The target is a bacterial L,D-transpeptidase.

Target sequence: MDYETQEPQGTIVVDARHRFLYHVGGKGKATRYGTSVGKAGKTWSGEAVIGRMAKWPVWVPTPEHLAEIPNLAKHIHGMPGGPSNPMGARALYLYQGDVDTVYRIHGTHDIKLIGRTATAGCFGLLNIDVIHLYDQVEIGTRVVVLPP

Starting minibinder sequence: MERRRVRELAREAEEIARGAPPDPEAEEFLAQMGREIEDLSIEELAEILEQNLDYIRREIAESGGPLSDEMVIQSAAFGRQLSRRFARLVEEEQ

The predicted pose of the binder on its target:
Amino acid sequence: MDYETQEPQGTIVVDARHRFLYHVGGKGKATRYGTSVGKAGKTWSGEAVIGRMAKWPVWVPTPEHLAEIPNLAKHIHGMPGGPSNPMGARALYLYQGDVDTVYRIHGTHDIKLIGRTATAGCFGLLNIDVIHLYDQVEIGTRVVVLPP
Amino acid sequence: MERRRVRELAREAEEIARGAPPDPEAEEFLAQMGREIEDLSIEELAEILEQNLDYIRREIAESGGPLSDEMVIQSAAFGRQLSRRFARLVEEEQ
Repeated sequence: MDYETQEPQGTIVVDARHRFLYHVGGKGKATRYGTSVGKAGKTWSGEAVIGRMAKWPVWVPTPEHLAEIPNLAKHIHGMPGGPSNPMGARALYLYQGDVDTVYRIHGTHDIKLIGRTATAGCFGLLNIDVIHLYDQVEIGTRVVVLPP
Repeated sequence: MERRRVRELAREAEEIARGAPPDPEAEEFLAQMGREIEDLSIEELAEILEQNLDYIRREIAESGGPLSDEMVIQSAAFGRQLSRRFARLVEEEQ
């Protein structure tokens, strides 16, 4: 789609307020994805890079998840990838330098969350969308999260 | 070697899946994601399958009985799909 930006080609731009994620192409174009935004994603803006990528990622519940669903405590060492895993088929891990920001762009197993504020993580996409994005990006890809 | 390790993991995954009750929702999800399993390398397959089986082993040890937890049943279905991918990889390289 048409997308005017000063960001270089290949940059991911997260518009958490409007619940869209853009992968900047060239010639004023970008691929737009719908995204869900978790509680952590509502309060953060800034610049990062993809520092780690995983297919069928292991998921570690947050203390907030454990407070809401105590049975998730059995996954404190990580839930394996699969149909039950709320990160879905892919995860992109956001870093600033060598520091893991703990923000993630990931898939989901619940399509009802796309375009809404509640997710298991920070920025969730449909699995088909995150797989498409994953195949277009690499470690070191620039990520800009716009102010809420 | 990775192939020998994955073969052992795949055999275990298949045995576990045979003992698990069916989960049609997990099977449908995995069928829709079939190509995303097809694209796994032997090294990725080994890592993901090992994580899957480590989880299932812990759950079996704690429960001591037949698989009844929905997440464990879904993990077993995933393990079977990973095992089938391994079998196809071995066949392709012959």

All structures and binding effects described here are computed, not measured.

The first variant changes the binder with Ala26→Trp, Gln51→His and Tyr55→Ile. Ala26 has no steady partner, while in helix 3 Gln51 rests on target Val58 and Tyr55 on target His75 and Pro80. The variant scores below the starting design, which remains the baseline. It cannot be docked reliably, so its contacts are unknown, but isoleucine may be a poor substitute for a flat ring against histidine and proline.

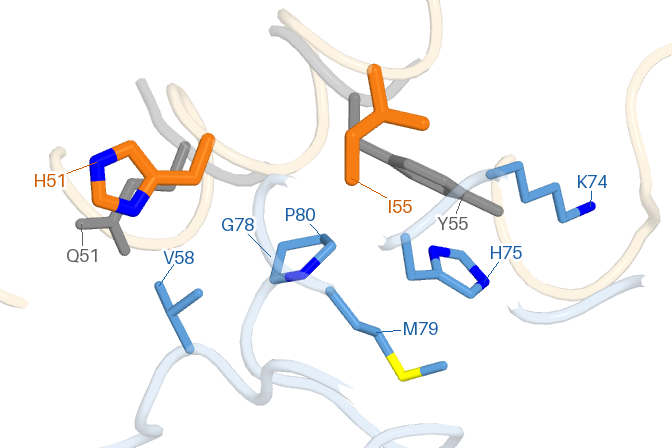
Tyr55→Ile and Gln51→His, overlaid on the baseline pose near target Val58, His75 and Pro80, with old side chains gray, new ones orange and target residues blue. In every panel, a dashed line is a polar contact in that particular model; the description keeps to bonds found in a majority of the models.

Next come Ile48→Leu and Gln74→Tyr, replacing residues that touch target Trp56 and Pro83, respectively. The modelled interaction gets much weaker, and no dependable pose emerges. Leucine branches differently from isoleucine and tyrosine is bulkier than glutamine, so either could spoil the fit.

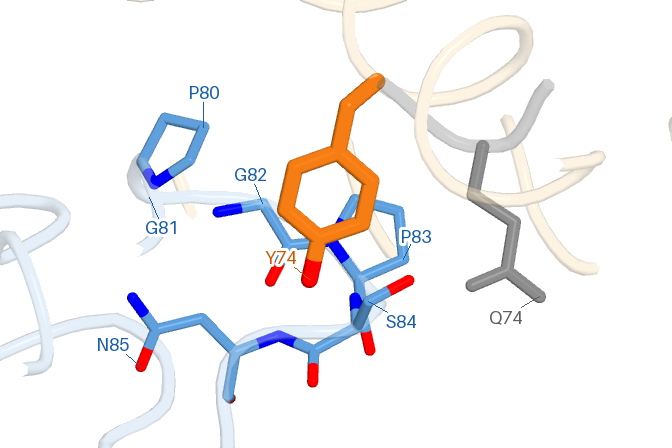
Gln74→Tyr, overlaid on the baseline pose near target Pro83 and Ser84.

Phe29→Met, Asp39→Phe and Leu40→Lys alter helix 2 and the following loop. Phe29 lies against target Pro83, Asp39 grazes target Lys55, and Leu40 meets both Lys55 and Trp56. This variant is expected to be a far weaker binder, and its placement is uncertain. Removing an acid and adding a lysine near target Lys55 could cause repulsion, and losing the Phe29 ring may also hurt.

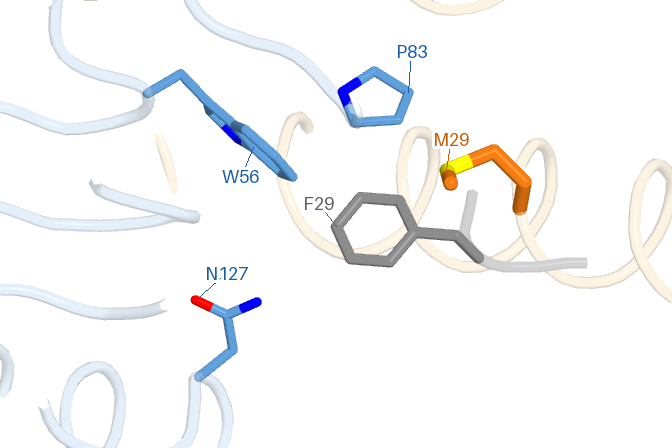
Phe29→Met, overlaid on the baseline pose near target Trp56 and Pro83.

Leu40→Asp and Ile48→Glu put acids in place of two hydrophobic residues that touch target Trp56. The result scores far below the baseline, with no trustworthy pose. Although target Lys55 is nearby, burying carboxylates against a tryptophan probably costs more than a salt bridge could repay.

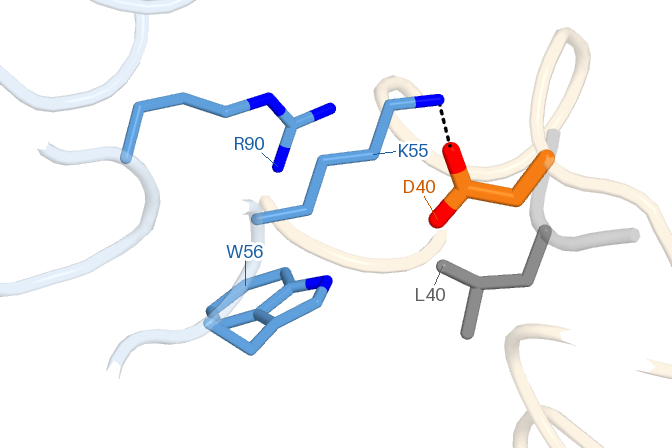
Leu40→Asp beside target Lys55, Trp56 and Arg90.

In helix 4, Met71→Val and Phe78→Leu are tried together. Met71 reaches target Ser84, and Phe78 covers target Trp56, Gly82 and Pro83. Predicted binding weakens sharply, and the binder finds no clear position. Both replacements are smaller and may fall short of the target's surface.

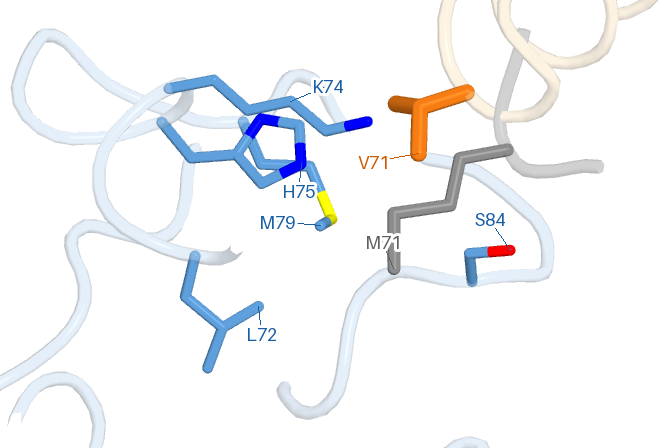
Met71→Val near target His75, Met79 and Ser84.

Another variant combines Met33→Phe, Glu36→Leu and Glu44→Tyr. Met33 touches target Trp56, Glu36 leans on target Ile131, and Glu44 forms a salt bridge with target Lys55. It scores well below the baseline and yields no reliable complex. Tyrosine cannot keep that salt bridge, which is one plausible cause among the three changes.

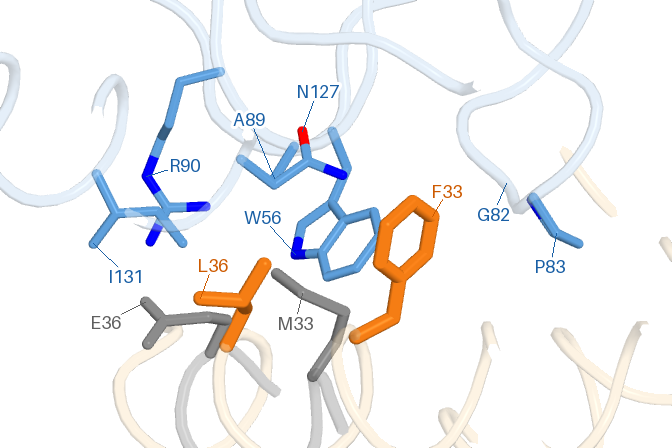
Met33→Phe and Glu36→Leu near target Trp56, Arg90, Asn127 and Ile131.

Ile48→Phe, Tyr55→Asp and Met71→Ser change the residues lying on target Trp56, on His75 and Pro80, and on Ser84, respectively. A much weaker binder is expected, and the pose is unresolved. Aspartate and serine give up considerable packing surface, while phenylalanine may crowd the tryptophan.

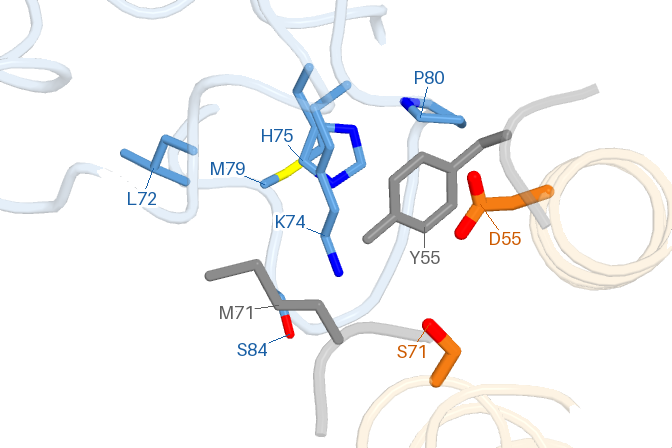
Tyr55→Asp and Met71→Ser near target His75, Pro80 and Ser84.

Gln51→Met and Glu59→Arg are then combined with Phe78→Leu. Gln51 touches target Val58, Glu59 pairs with target Lys74, and Phe78 sits on target Trp56, Gly82 and Pro83. The modelled interaction is far weaker, again without a settled pose. Arginine turns an attractive charge pair into a potentially repulsive one. Both variants carrying Leu78 fare badly, which suggests the ring matters, though neither isolates it.

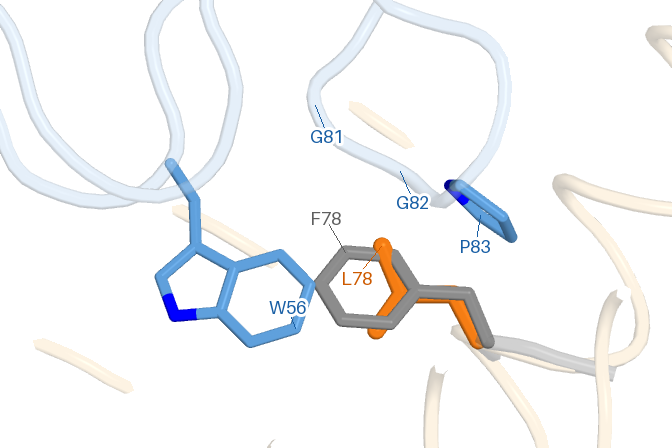
Phe78→Leu beside target Trp56, Gly81, Gly82 and Pro83.

Met33→Tyr and Glu36→Asp revisit the helix 2 residues that touch target Trp56 and Ile131, alongside Ser83→Ala at a binder position with no steady contact. This variant scores far above the starting design and becomes the baseline, carrying all three mutations forward. Tyr33 spans target Trp56, Asn127 and Ile131 and hydrogen-bonds to Asn127. Asp36 hydrogen-bonds to Trp56 and forms a salt bridge with target Arg90. The gain probably comes from adding well-placed polar bonds around a hydrophobic contact, although alanine may also stabilize helix 4, and the individual contributions are unknown.

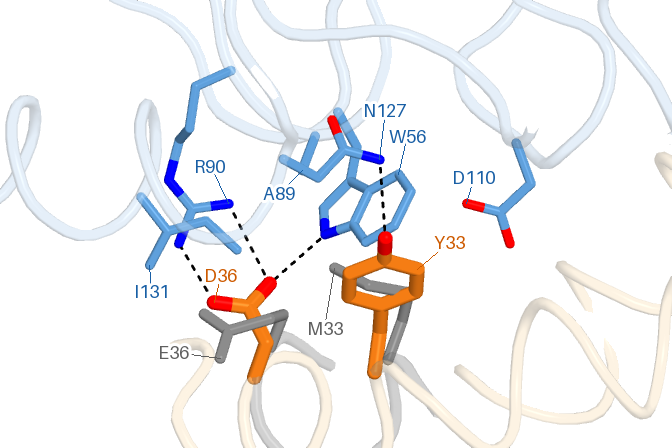
Met33→Tyr and Glu36→Asp among target Trp56, Arg90, Asn127 and Ile131.

On this baseline, Asp36→Leu replaces the partner of target Trp56 and Arg90, and Glu44→Asp shortens the partner of target Lys55. The variant is expected to be a weaker binder and is dropped. Asp44 keeps its salt bridge, while Leu36 trades polar bonds for packing against target Trp56, Asn127 and Ile131. Binder Tyr33 loses Asn127, and binder Phe29 loses Trp56. New packing appears at binder positions 33, 37 and 40, but apparently does not make up for these losses.

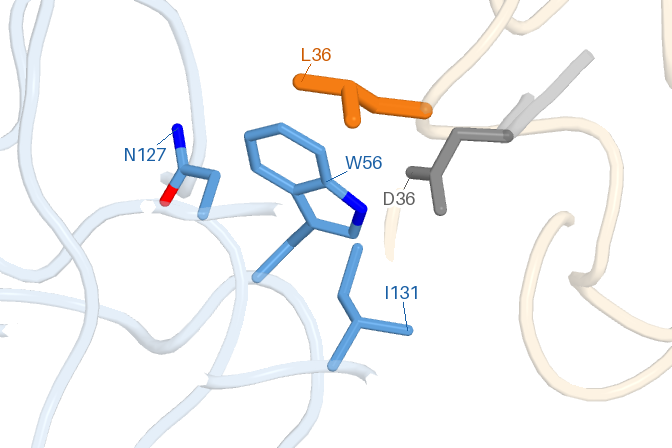
Asp36→Leu near target Trp56, Asn127 and Ile131, with the baseline binder overlaid on the new pose.

Val6→Ala and Glu91→Ala, both without steady target contacts, accompany Phe29→Ile, whose ring now touches target Trp56 and Pro83. The variant scores far below the baseline. Ile29 only brushes Pro83, the binder shifts, and its Met71 leaves target Ser84. As with methionine at this position, the missing ring is a likely cause, though the alanines could affect the binder's fold.

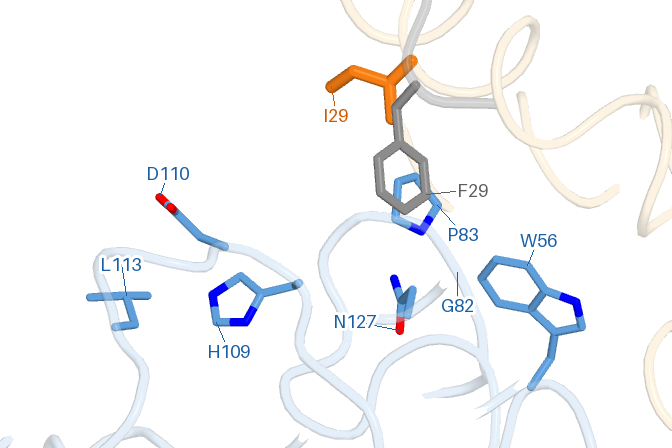
Phe29→Ile near target Trp56 and Pro83.

Tyr33→Lys, Leu40→Phe and Phe78→Tyr follow. In the baseline, Tyr33 engages target Trp56, Asn127 and Ile131, Leu40 touches target Lys55, and Phe78 lies on target Trp56, Gly81 and Gly82. The modelled interaction gets much weaker. The binder adopts a different pose, with Lys33 lacking a steady partner, Phe40 on target Ile131 and Tyr78 on target Ile128. Disturbing two rings around Trp56 at once may remove what holds the original orientation.

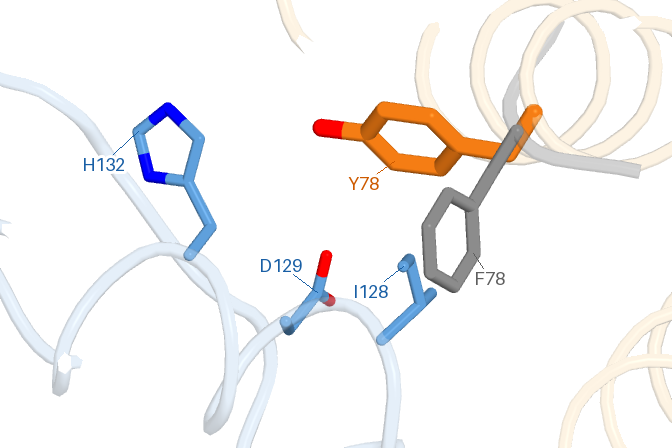
Phe78→Tyr near target Ile128, Asp129 and His132, with the baseline binder overlaid on the new pose.

Helix 3 next receives Ile48→Thr and Arg58→Met. Ile48 sits against target Lys55 and Trp56, whereas Arg58 just skims target His77 and Gly78. A far weaker binder is predicted. Thr48 hardly reaches its partners and Met58 has no steady one, although binder Met71 gains contact with target His75. Threonine is probably too small and polar here. With leucine, glutamate and phenylalanine also appearing in lower-scoring variants, isoleucine's particular shape may matter.

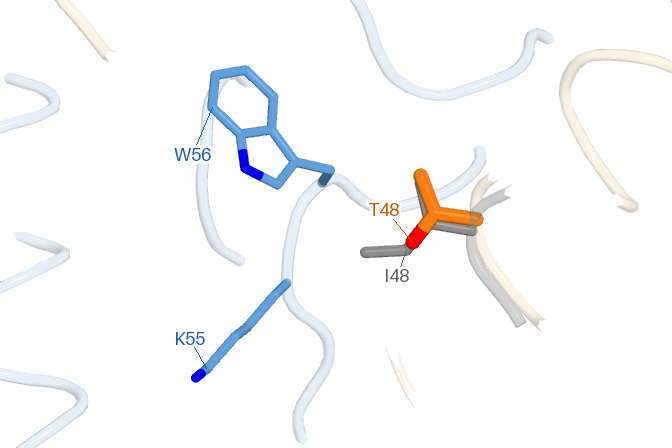
Ile48→Thr beside target Lys55 and Trp56.

Glu25→Asp changes a residue with no steady contact, and Asp69→Phe changes a loop residue that forms a salt bridge with target Lys74. This pair scores far below the baseline. Neither new side chain holds on to the target, and a new hydrogen bond from binder Asn52 to the backbone of target Gly81 does not compensate. The lost charge pair may be responsible, or aspartate may help shape the binder's loop.

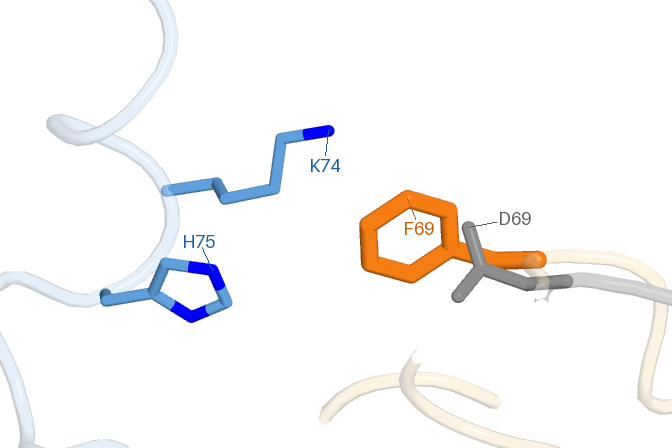
Asp69→Phe near target Lys74 and His75.

Glu14→Leu alters a helix 1 position without target contacts, while Gln74→Glu alters a residue that now hydrogen-bonds to target Ser84. The modelled interaction gets stronger, and both mutations join the baseline. Glu74 keeps that bond, adds one to the Ser84 backbone, and nestles against target Pro83 and Ser84. A carboxylate accepts hydrogen bonds well and, unlike the tyrosine tried earlier, preserves glutamine's size. Leu14 makes no steady contact, but an indirect contribution cannot be excluded.

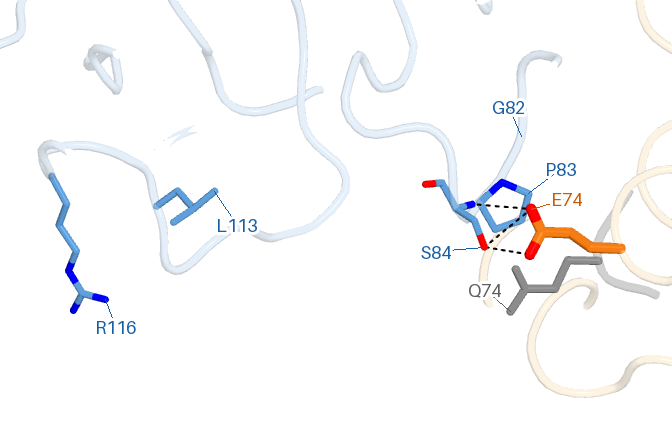
Gln74→Glu beside target Pro83 and Ser84.

This variant is the best overall. It carries Glu14→Leu, Met33→Tyr, Glu36→Asp, Gln74→Glu and Ser83→Ala, scores far above the starting design, and has a confidently predicted interface.

Final sequence: MERRRVRELAREALEIARGAPPDPEAEEFLAQYGRDIEDLSIEELAEILEQNLDYIRREIAESGGPLSDEMVIESAAFGRQLARRFARLVEEEQ

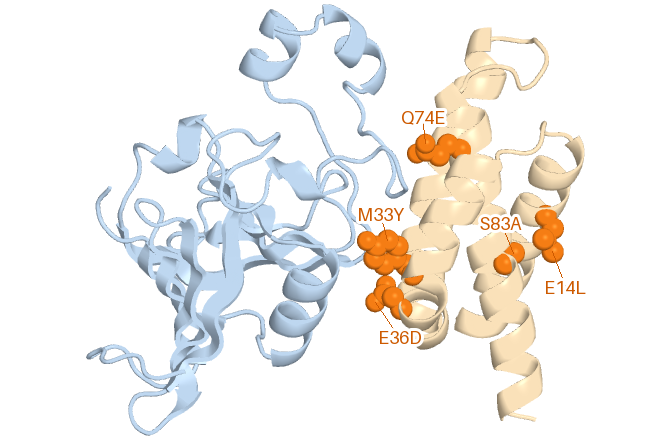
The final complex, with the target pale blue, the binder pale orange and side chains that differ from the start shown as orange spheres.

The predictions favor a binder that surrounds target Trp56 and the Pro80 to Pro83 loop with closely fitting, mostly aromatic side chains. Binder Phe29, Tyr33, Ile48 and Phe78 meet the tryptophan, Leu30 touches Pro83, and Tyr55 and Met71 cover target His75 and Pro80. Around this core, they favor specific polar partners: the Tyr33 hydroxyl for target Asn127, Asp36 for Trp56 and Arg90, an acid at position 44 for Lys55, and Glu74 for Ser84. Acids near target Lys74 also seem worth keeping, although their salt bridges are not steady features of the final model. Since mutations were always combined, these preferences are inferences. The modelled results argue against shrinking or charging the hydrophobic core, placing positive charges near the target's lysines, and trading polar bonds for extra hydrophobic contact.